User: The target is the NadR/Ttd14 AAA domain-containing protein from Flavobacteriales.

Target sequence: MSGTKIAFTGPECSGKSTMARWLAKELSFDLVKEYAREYLKDQSAYSIDDLDIIASKQFERNSVKGDLVVDTEMLVMKIWFEEKYQKVSENILQLLERQKIDLYFLCKPDFKWVPDPLRENPQDRDRLFYIYEASLKKYGFSYCVLSGSEAERKKIIKATLANKDIL

Starting minibinder: MKEVFEKLLRLIKSEEARKKLKEKEGSQRFEDFLAFVLVYSKVENPSYKIFKWSAEFYLGNIFSEEELKELFEAAKKIN

The two are predicted to dock like this:
């Protein structure tokens, strides 16, 4: 038995990691963290080959037997690659087609934007949110949008899991 | 996505804009663009700026500003 796989996806700074950690503990599921952070910890730059290696390892970790909450998956890798290189990675597309996630939680970036000297355009997160949602719909993935406060998001997650008979 | 594309083609009057869309037909990124149009057409008070950046992300800088504005108005009517 492969187990139940739940993923958190969406733009950065949308609360994904906090929600993923909470849900893994709530369900007693194993948490799969973002491999890119491990891979790149001692690197200041990366190439196309690095992203393909990262995607393959993340896919492997997301595919182990058992019940998992994952905090990065192949839509994240696809959008990251395409933002960086403005072209399609055939490797990442193949991994995405093989990826088996039972439910995605798409995190809306509706937290109050805080000015950042390096990130002065809050509408970029809104653009990315719609790109993520469009991808989820195109691939026919089962997903639910998370919005509002942390407490409201937790309530949405619990209701969604109950309605889909995942628990 | 065939139905979204056919609706866009009927709503766009510019022959040049239609030609540019047809030249992109069949690519992975073109299919992603059509999926984006379907999603974004349901947004209340959609932003032209977000639409333009998304179209440029998917299809590149191939449209004039007037073509992009016409495409945006067409996209809003897909629903």
């Amino acid at each position: 038995m492969s187990g139940t796989k739940i993923a958190f996806t969406g733009p950065e700074c949308s609360g994904k990691s906090t929600m993923a950690r909470w849900l893994a503990k709530e369900l007693s599921f194993d948490l799969v963290k973002e491999y890119a952070r491990e891979y790149l910890k001692d690197q200041s730059a990366y190439s196309i080959d690095d992203l393909d290696i990262i995607a393959s390892k993340q896919f492997e970790r997301n595919s182990v037997k058992g019940d998992l909450v994952v905090d990065t998956e192949m839509l994240v890798m696809k959008i990251w690659f395409e933002e960086k290189y403005q072209k399609v990675s055939e490797n990442i597309l193949q991994l995405l087609e093989r990826q088996k996630i039972d439910l995605y939680f798409l995190c809306k970036p509706d937290f109050k934007w805080v000015p950042d000297p390096l990130r002065e355009n809050p509408q970029d997160r809104d653009r990315l949110f719609y790109i993520y949602e469009a991808s989820l719909k195109k691939y026919g993935f089962s997903y639910c949008v998370l919005s509002g406060s942390e407490a409201e998001r937790k309530k949405i997650i619990k209701a969604t899991l109950a309605n889909k008979d995942i628990l | 996505m065939k139905e979204v594309f056919e609706k866009l083609l009927r709503l766009i009057k510019s022959e040049e804009a239609r030609k540019k869309l047809k030249e992109k037909e069949g690519s992975q990124r073109f299919e992603d663009f059509l999926a984006f149009v379907l999603v974004y057409s349901k947004v209340e008070n959609p932003s032209y700026k977000i639409f333009k950046w998304s179209a440029e992300f998917y299809l590149g800088n191939i449209f004039s500003e007037e073509e992009l504005k016409e495409l945006f108005e067409a996209a809003k009517k897909i629903n």

Advisor: All structures and binding outcomes here are predicted, and none is measured.

User: What does Ser41→Gly do in the binder's third helix?

Advisor: The design ranks about the same, so the starting sequence remains the baseline. Neither serine nor glycine keeps a steady contact with the target here.

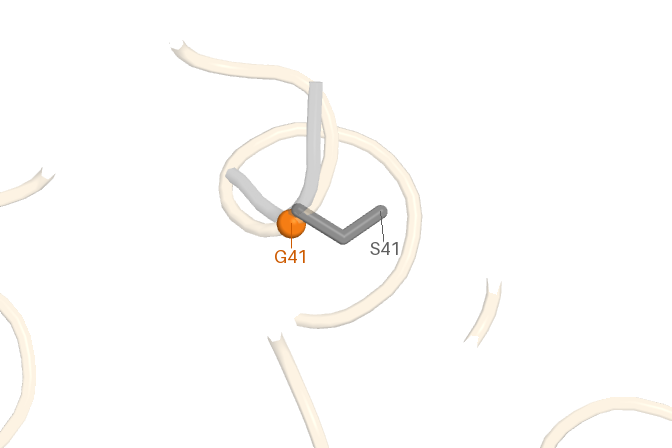
Ser41→Gly, with no target residue near enough to draw; close-ups show the old side chain in gray, the new in orange and target residues in blue. Throughout, dashed lines are the polar contacts of just the one model drawn; only those that persist from model to model count as bonds in the text.

User: And Val43→Tyr, in the loop after that helix?

Advisor: It is predicted to bind far more weakly and is dropped. Valine packs against the target's Tyr130; tyrosine does too, adding a hydrogen bond to the target's Glu133. Contacts shift elsewhere: the binder's Lys42 pairs with Glu133 but nears the like-charged Lys137, while its Gln28, Ala35 and Tyr58 lose packing. The bulky ring may disturb how the binder sits.

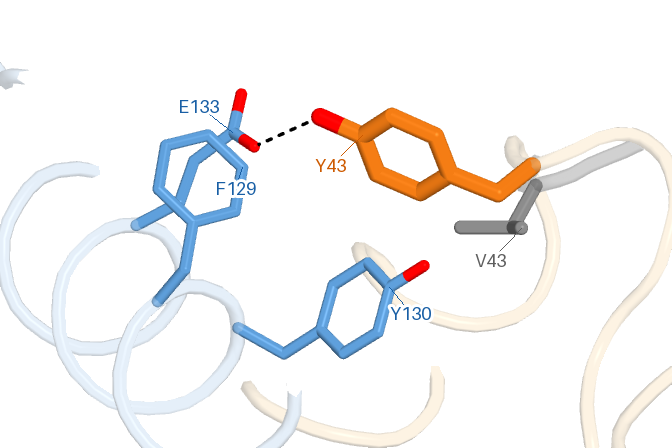
Val43→Tyr beside the target's Phe129, Tyr130 and Glu133.

User: How does Asp32→Pro in helix 3 fare?

Advisor: It is far less likely to bind, by the model, and is discarded. Aspartate forms salt bridges with the target's Lys78 and Lys138, while the proline variant cannot be placed with confidence. Losing that charge pairing is a likely cause, and proline may also distort the helix.

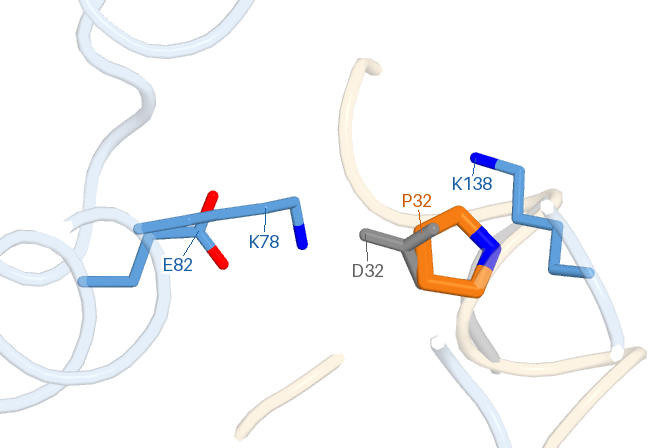
Asp32→Pro laid onto the earlier pose, with the target's Lys78, Glu82 and Lys138.

User: What about Trp53→Glu in helix 4?

Advisor: This is a predicted gain, and it becomes the baseline. Tryptophan lies against the target's Gln123 and Arg127. Glutamate gives up that packing and sits near the target's Asp124, a like charge, so these contacts do not explain the gain. A charged side chain may simply suit this polar patch better than a large ring.

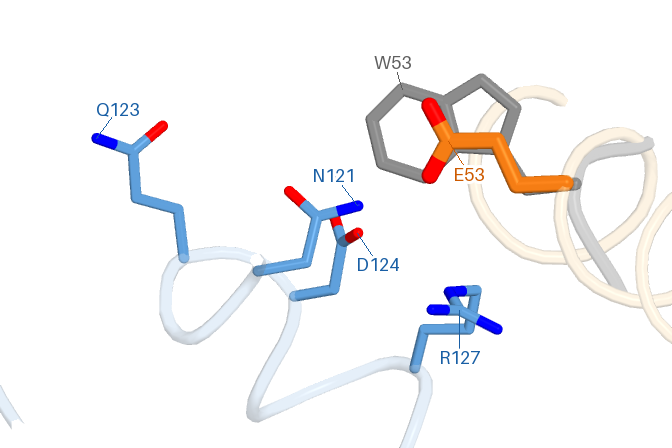
Trp53→Glu with the target's Asn121, Gln123, Asp124 and Arg127.

User: What happens with Phe36→Tyr in helix 3?

Advisor: The modelled interface improves, and the baseline now carries both Glu53 and Tyr36. Phenylalanine packs only against the target's Tyr130, whereas tyrosine also reaches Ile131 and Ala134. The added hydroxyl lengthens the side chain, which probably lets it cover this largely hydrophobic patch more fully.

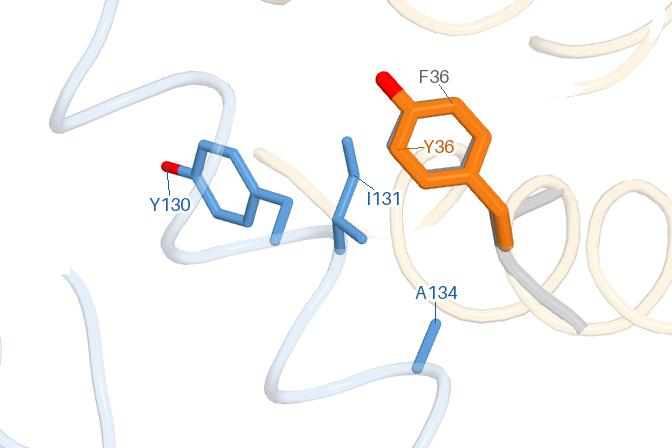
Phe36→Tyr with the target's Tyr130, Ile131 and Ala134.

User: And Phe30→Leu, in the same helix?

Advisor: It ranks worse, so Phe30 stays. Neither side chain steadily touches the target, though the binder's Glu25 replaces Gln28 against the target's Val88. The contacts offer no clear explanation; phenylalanine may help support the binder's own fold.

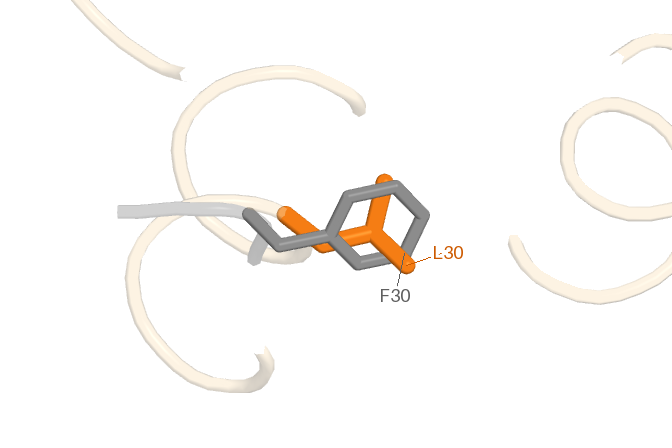
Phe30→Leu, with no target residue close enough to show.

User: What does Lys19→Arg do in helix 2?

Advisor: Predicted binding is essentially unchanged, and the baseline stands. The mutation preserves a positive charge that has no steady partner on the target. The binder's Gln28 loses its packing on the target's Val88 here too, so that contact alone seems to matter little.

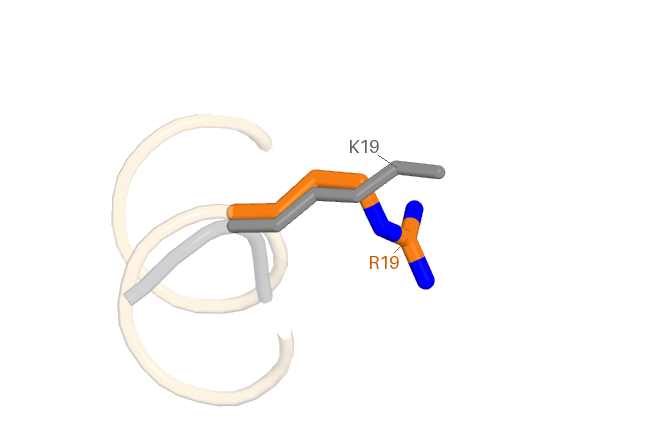
Lys19→Arg, with no target residue within drawing range.

User: How about Ser64→Thr, in a loop?

Advisor: The model finds it about as likely to bind as the baseline, which keeps serine. Threonine adds a methyl group, but neither residue has a lasting contact with the target.

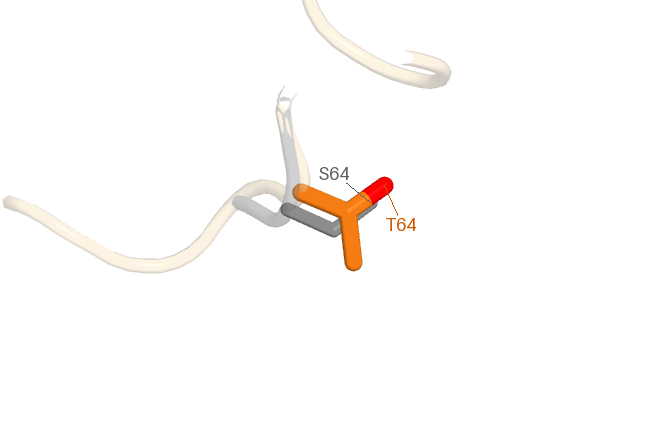
Ser64→Thr, with no target residue nearby to display.

User: What comes of Arg29→Trp in helix 3?

Advisor: The modelled interface deteriorates sharply, so Arg29 stays. Arginine makes a salt bridge with the target's Glu82 and packs against Val88. Tryptophan hydrogen-bonds to Glu82 and spreads over it and Gln86, Lys87 and Val88, while the binder's Tyr36 and Phe57 lose contact with the target's Ile131. The broader packing apparently cannot replace the positive charge.

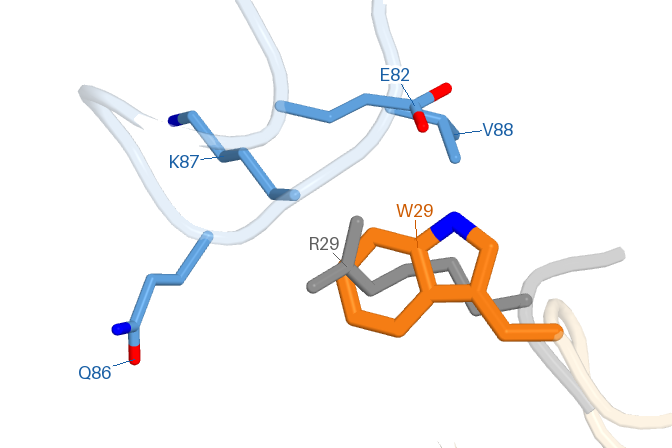
Arg29→Trp with the target's Glu82, Gln86, Lys87 and Val88.

User: And Ile78→Val in the binder's fifth helix?

Advisor: It ranks level with the baseline and is not carried forward. The side chain shortens by one carbon at a position that does not steadily engage the target in either design.

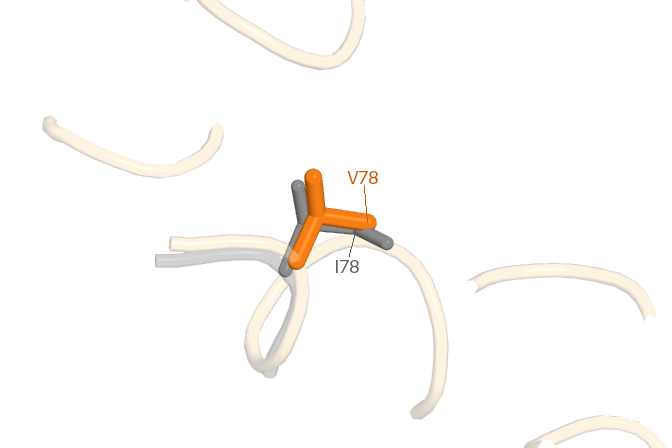
Ile78→Val, with no target residue near enough to appear.

User: What does Arg29→Glu do?

Advisor: It brings a large predicted loss and is set aside. The design has no reliable pose, so its contacts cannot be read. Glutamate would put a negative charge where arginine pairs with the target's Glu82, plausibly turning attraction into repulsion. Together with the tryptophan result, this points to a need for positive charge here.

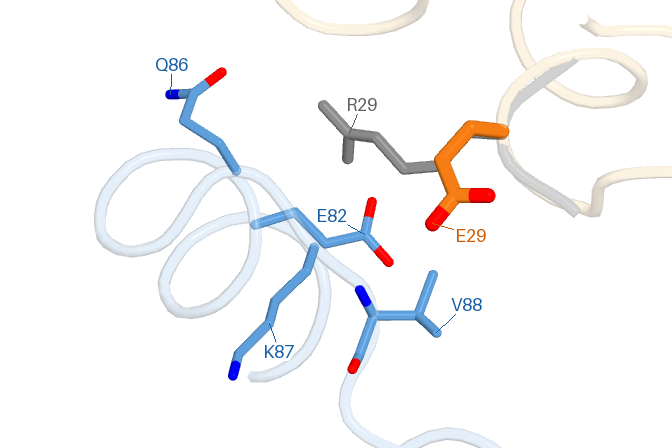
Arg29→Glu overlaid on the earlier pose, with the target's Glu82, Gln86, Lys87 and Val88.

User: How does Glu31→Tyr in helix 3 turn out?

Advisor: The design ranks far worse, and Glu31 is retained. Glutamate only grazes the target's Lys138, tyrosine finds no steady partner, and the binder's Gln28 slips off the target's Val88. These small changes hardly explain so large a drop, although a negative charge near that lysine may help even without close contact.

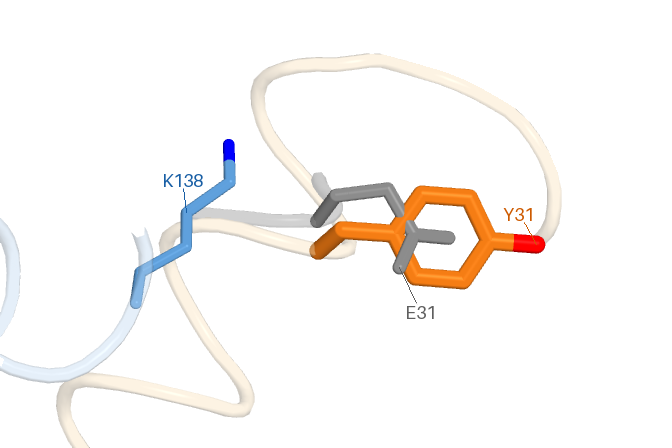
Glu31→Tyr near the target's Lys138.

User: What about Val43→Gly?

Advisor: There is no appreciable predicted gain or loss, so the baseline keeps valine. Glycine gives up the packing on the target's Tyr130, but the binder's Ile50 now touches that ring and may compensate. This loop position seems to tolerate losing its side chain better than gaining a bulky one.

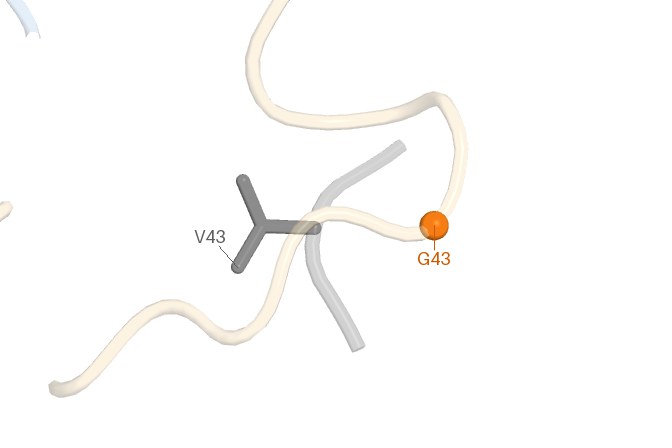
Val43→Gly, with the old binder laid onto the new pose and no target residue close enough to draw.

User: And Tyr40→Arg in helix 3?

Advisor: By the model, binding becomes much less likely, and Tyr40 stays. Tyrosine rests against the target's Tyr130, whereas the arginine design settles into no dependable pose. A flexible, charged side chain is probably a poor substitute for this contact between aromatic rings.

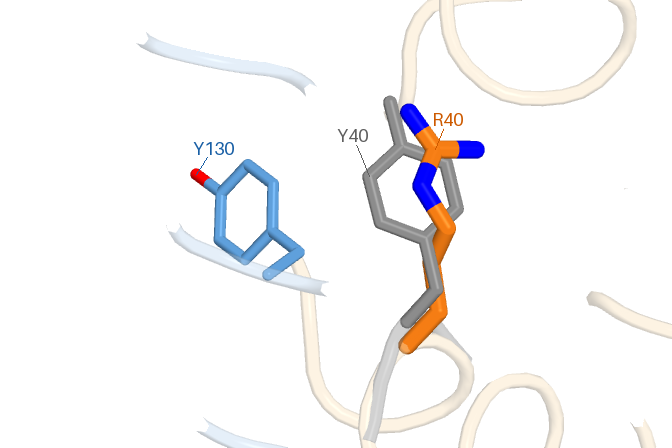
Tyr40→Arg placed on the earlier pose, with the target's Tyr130.

User: What happens with Val43→Asn?

Advisor: It is predicted to bind more weakly and is not kept. Asparagine packs against the target's Tyr130 as valine does, and also hydrogen-bonds to it. That bond may not repay the cost of pulling a polar group away from water. Both tyrosine and asparagine add a hydrogen bond at this position yet rank worse, while glycine makes none and holds level.

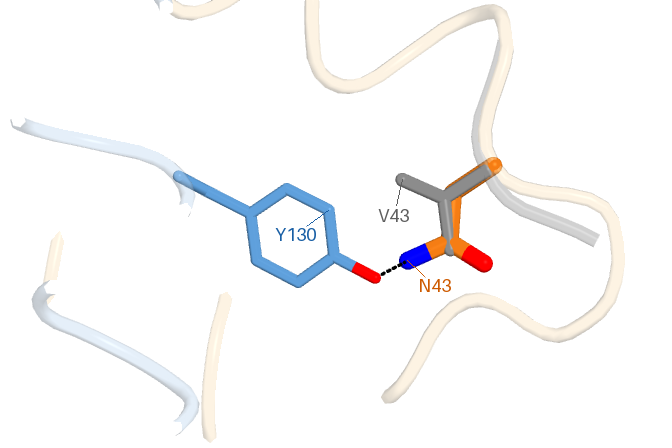
Val43→Asn beside the target's Tyr130.

User: How does Asp32→Ala fare?

Advisor: The predicted loss is large, and the baseline is unchanged. Alanine cannot form aspartate's salt bridges with the target's Lys78 and Lys138, and the design's placement becomes uncertain. Since alanine suits helices well, the missing negative charge is the likelier cause, and it would account for the proline result too.

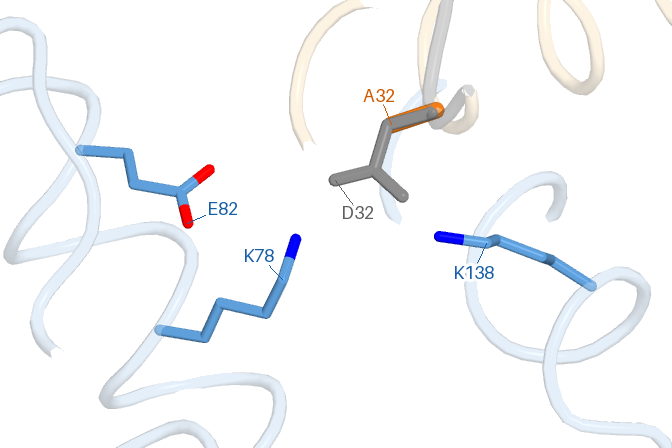
Asp32→Ala superimposed on the earlier pose, with the target's Lys78, Glu82 and Lys138.

User: Which design is best overall?

Advisor: The one combining Trp53→Glu and Phe36→Tyr ranks far better than the start, and its interface is predicted with confidence. In this design Glu53, still near the target's Asp124, also forms a salt bridge with the target's Arg127, which may help explain why glutamate suits the site.

Its sequence is: MKEVFEKLLRLIKSEEARKKLKEKEGSQRFEDFLAYVLVYSKVENPSYKIFKESAEFYLGNIFSEEELKELFEAAKKIN

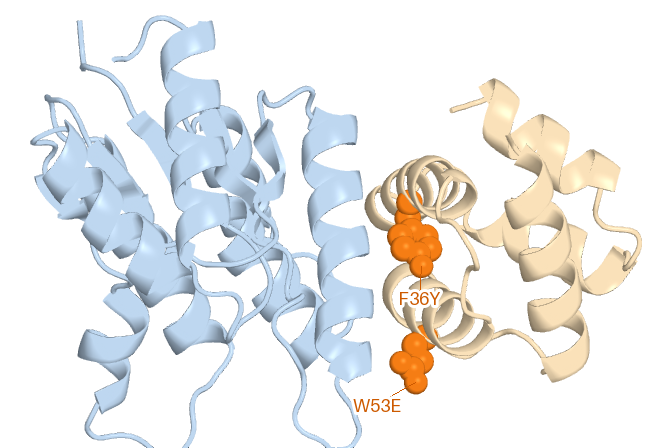
The whole final complex, with the target pale blue, the binder pale orange and the side chains that differ from the start as orange spheres.

User: So what does this target want from a binder?

Advisor: The predictions favor matched charges beside aromatic packing, mostly from helix 3. Binder position 29 wants a positive side chain facing the target's Glu82, and position 32 a negative one for the target's Lys78 and Lys138. Glutamate is also favored over tyrosine at 31, and over tryptophan at 53. Tyrosines at 36 and 40 cover the target's Tyr130, with Tyr36 extending to Ile131 and Ala134. The binder's Gln28, Ala35, Val39, Ile50, Phe57 and Tyr58 supply further packing, though no mutation tests them.

The predictions argue against removing the charges at 29 and 32, putting arginine at 40, or swapping Phe30 for leucine, even though it has no steady target contact. Position 43 does best small and nonpolar, as valine or glycine; the bulkier or more polar residues tried there rank worse despite their extra hydrogen bonds.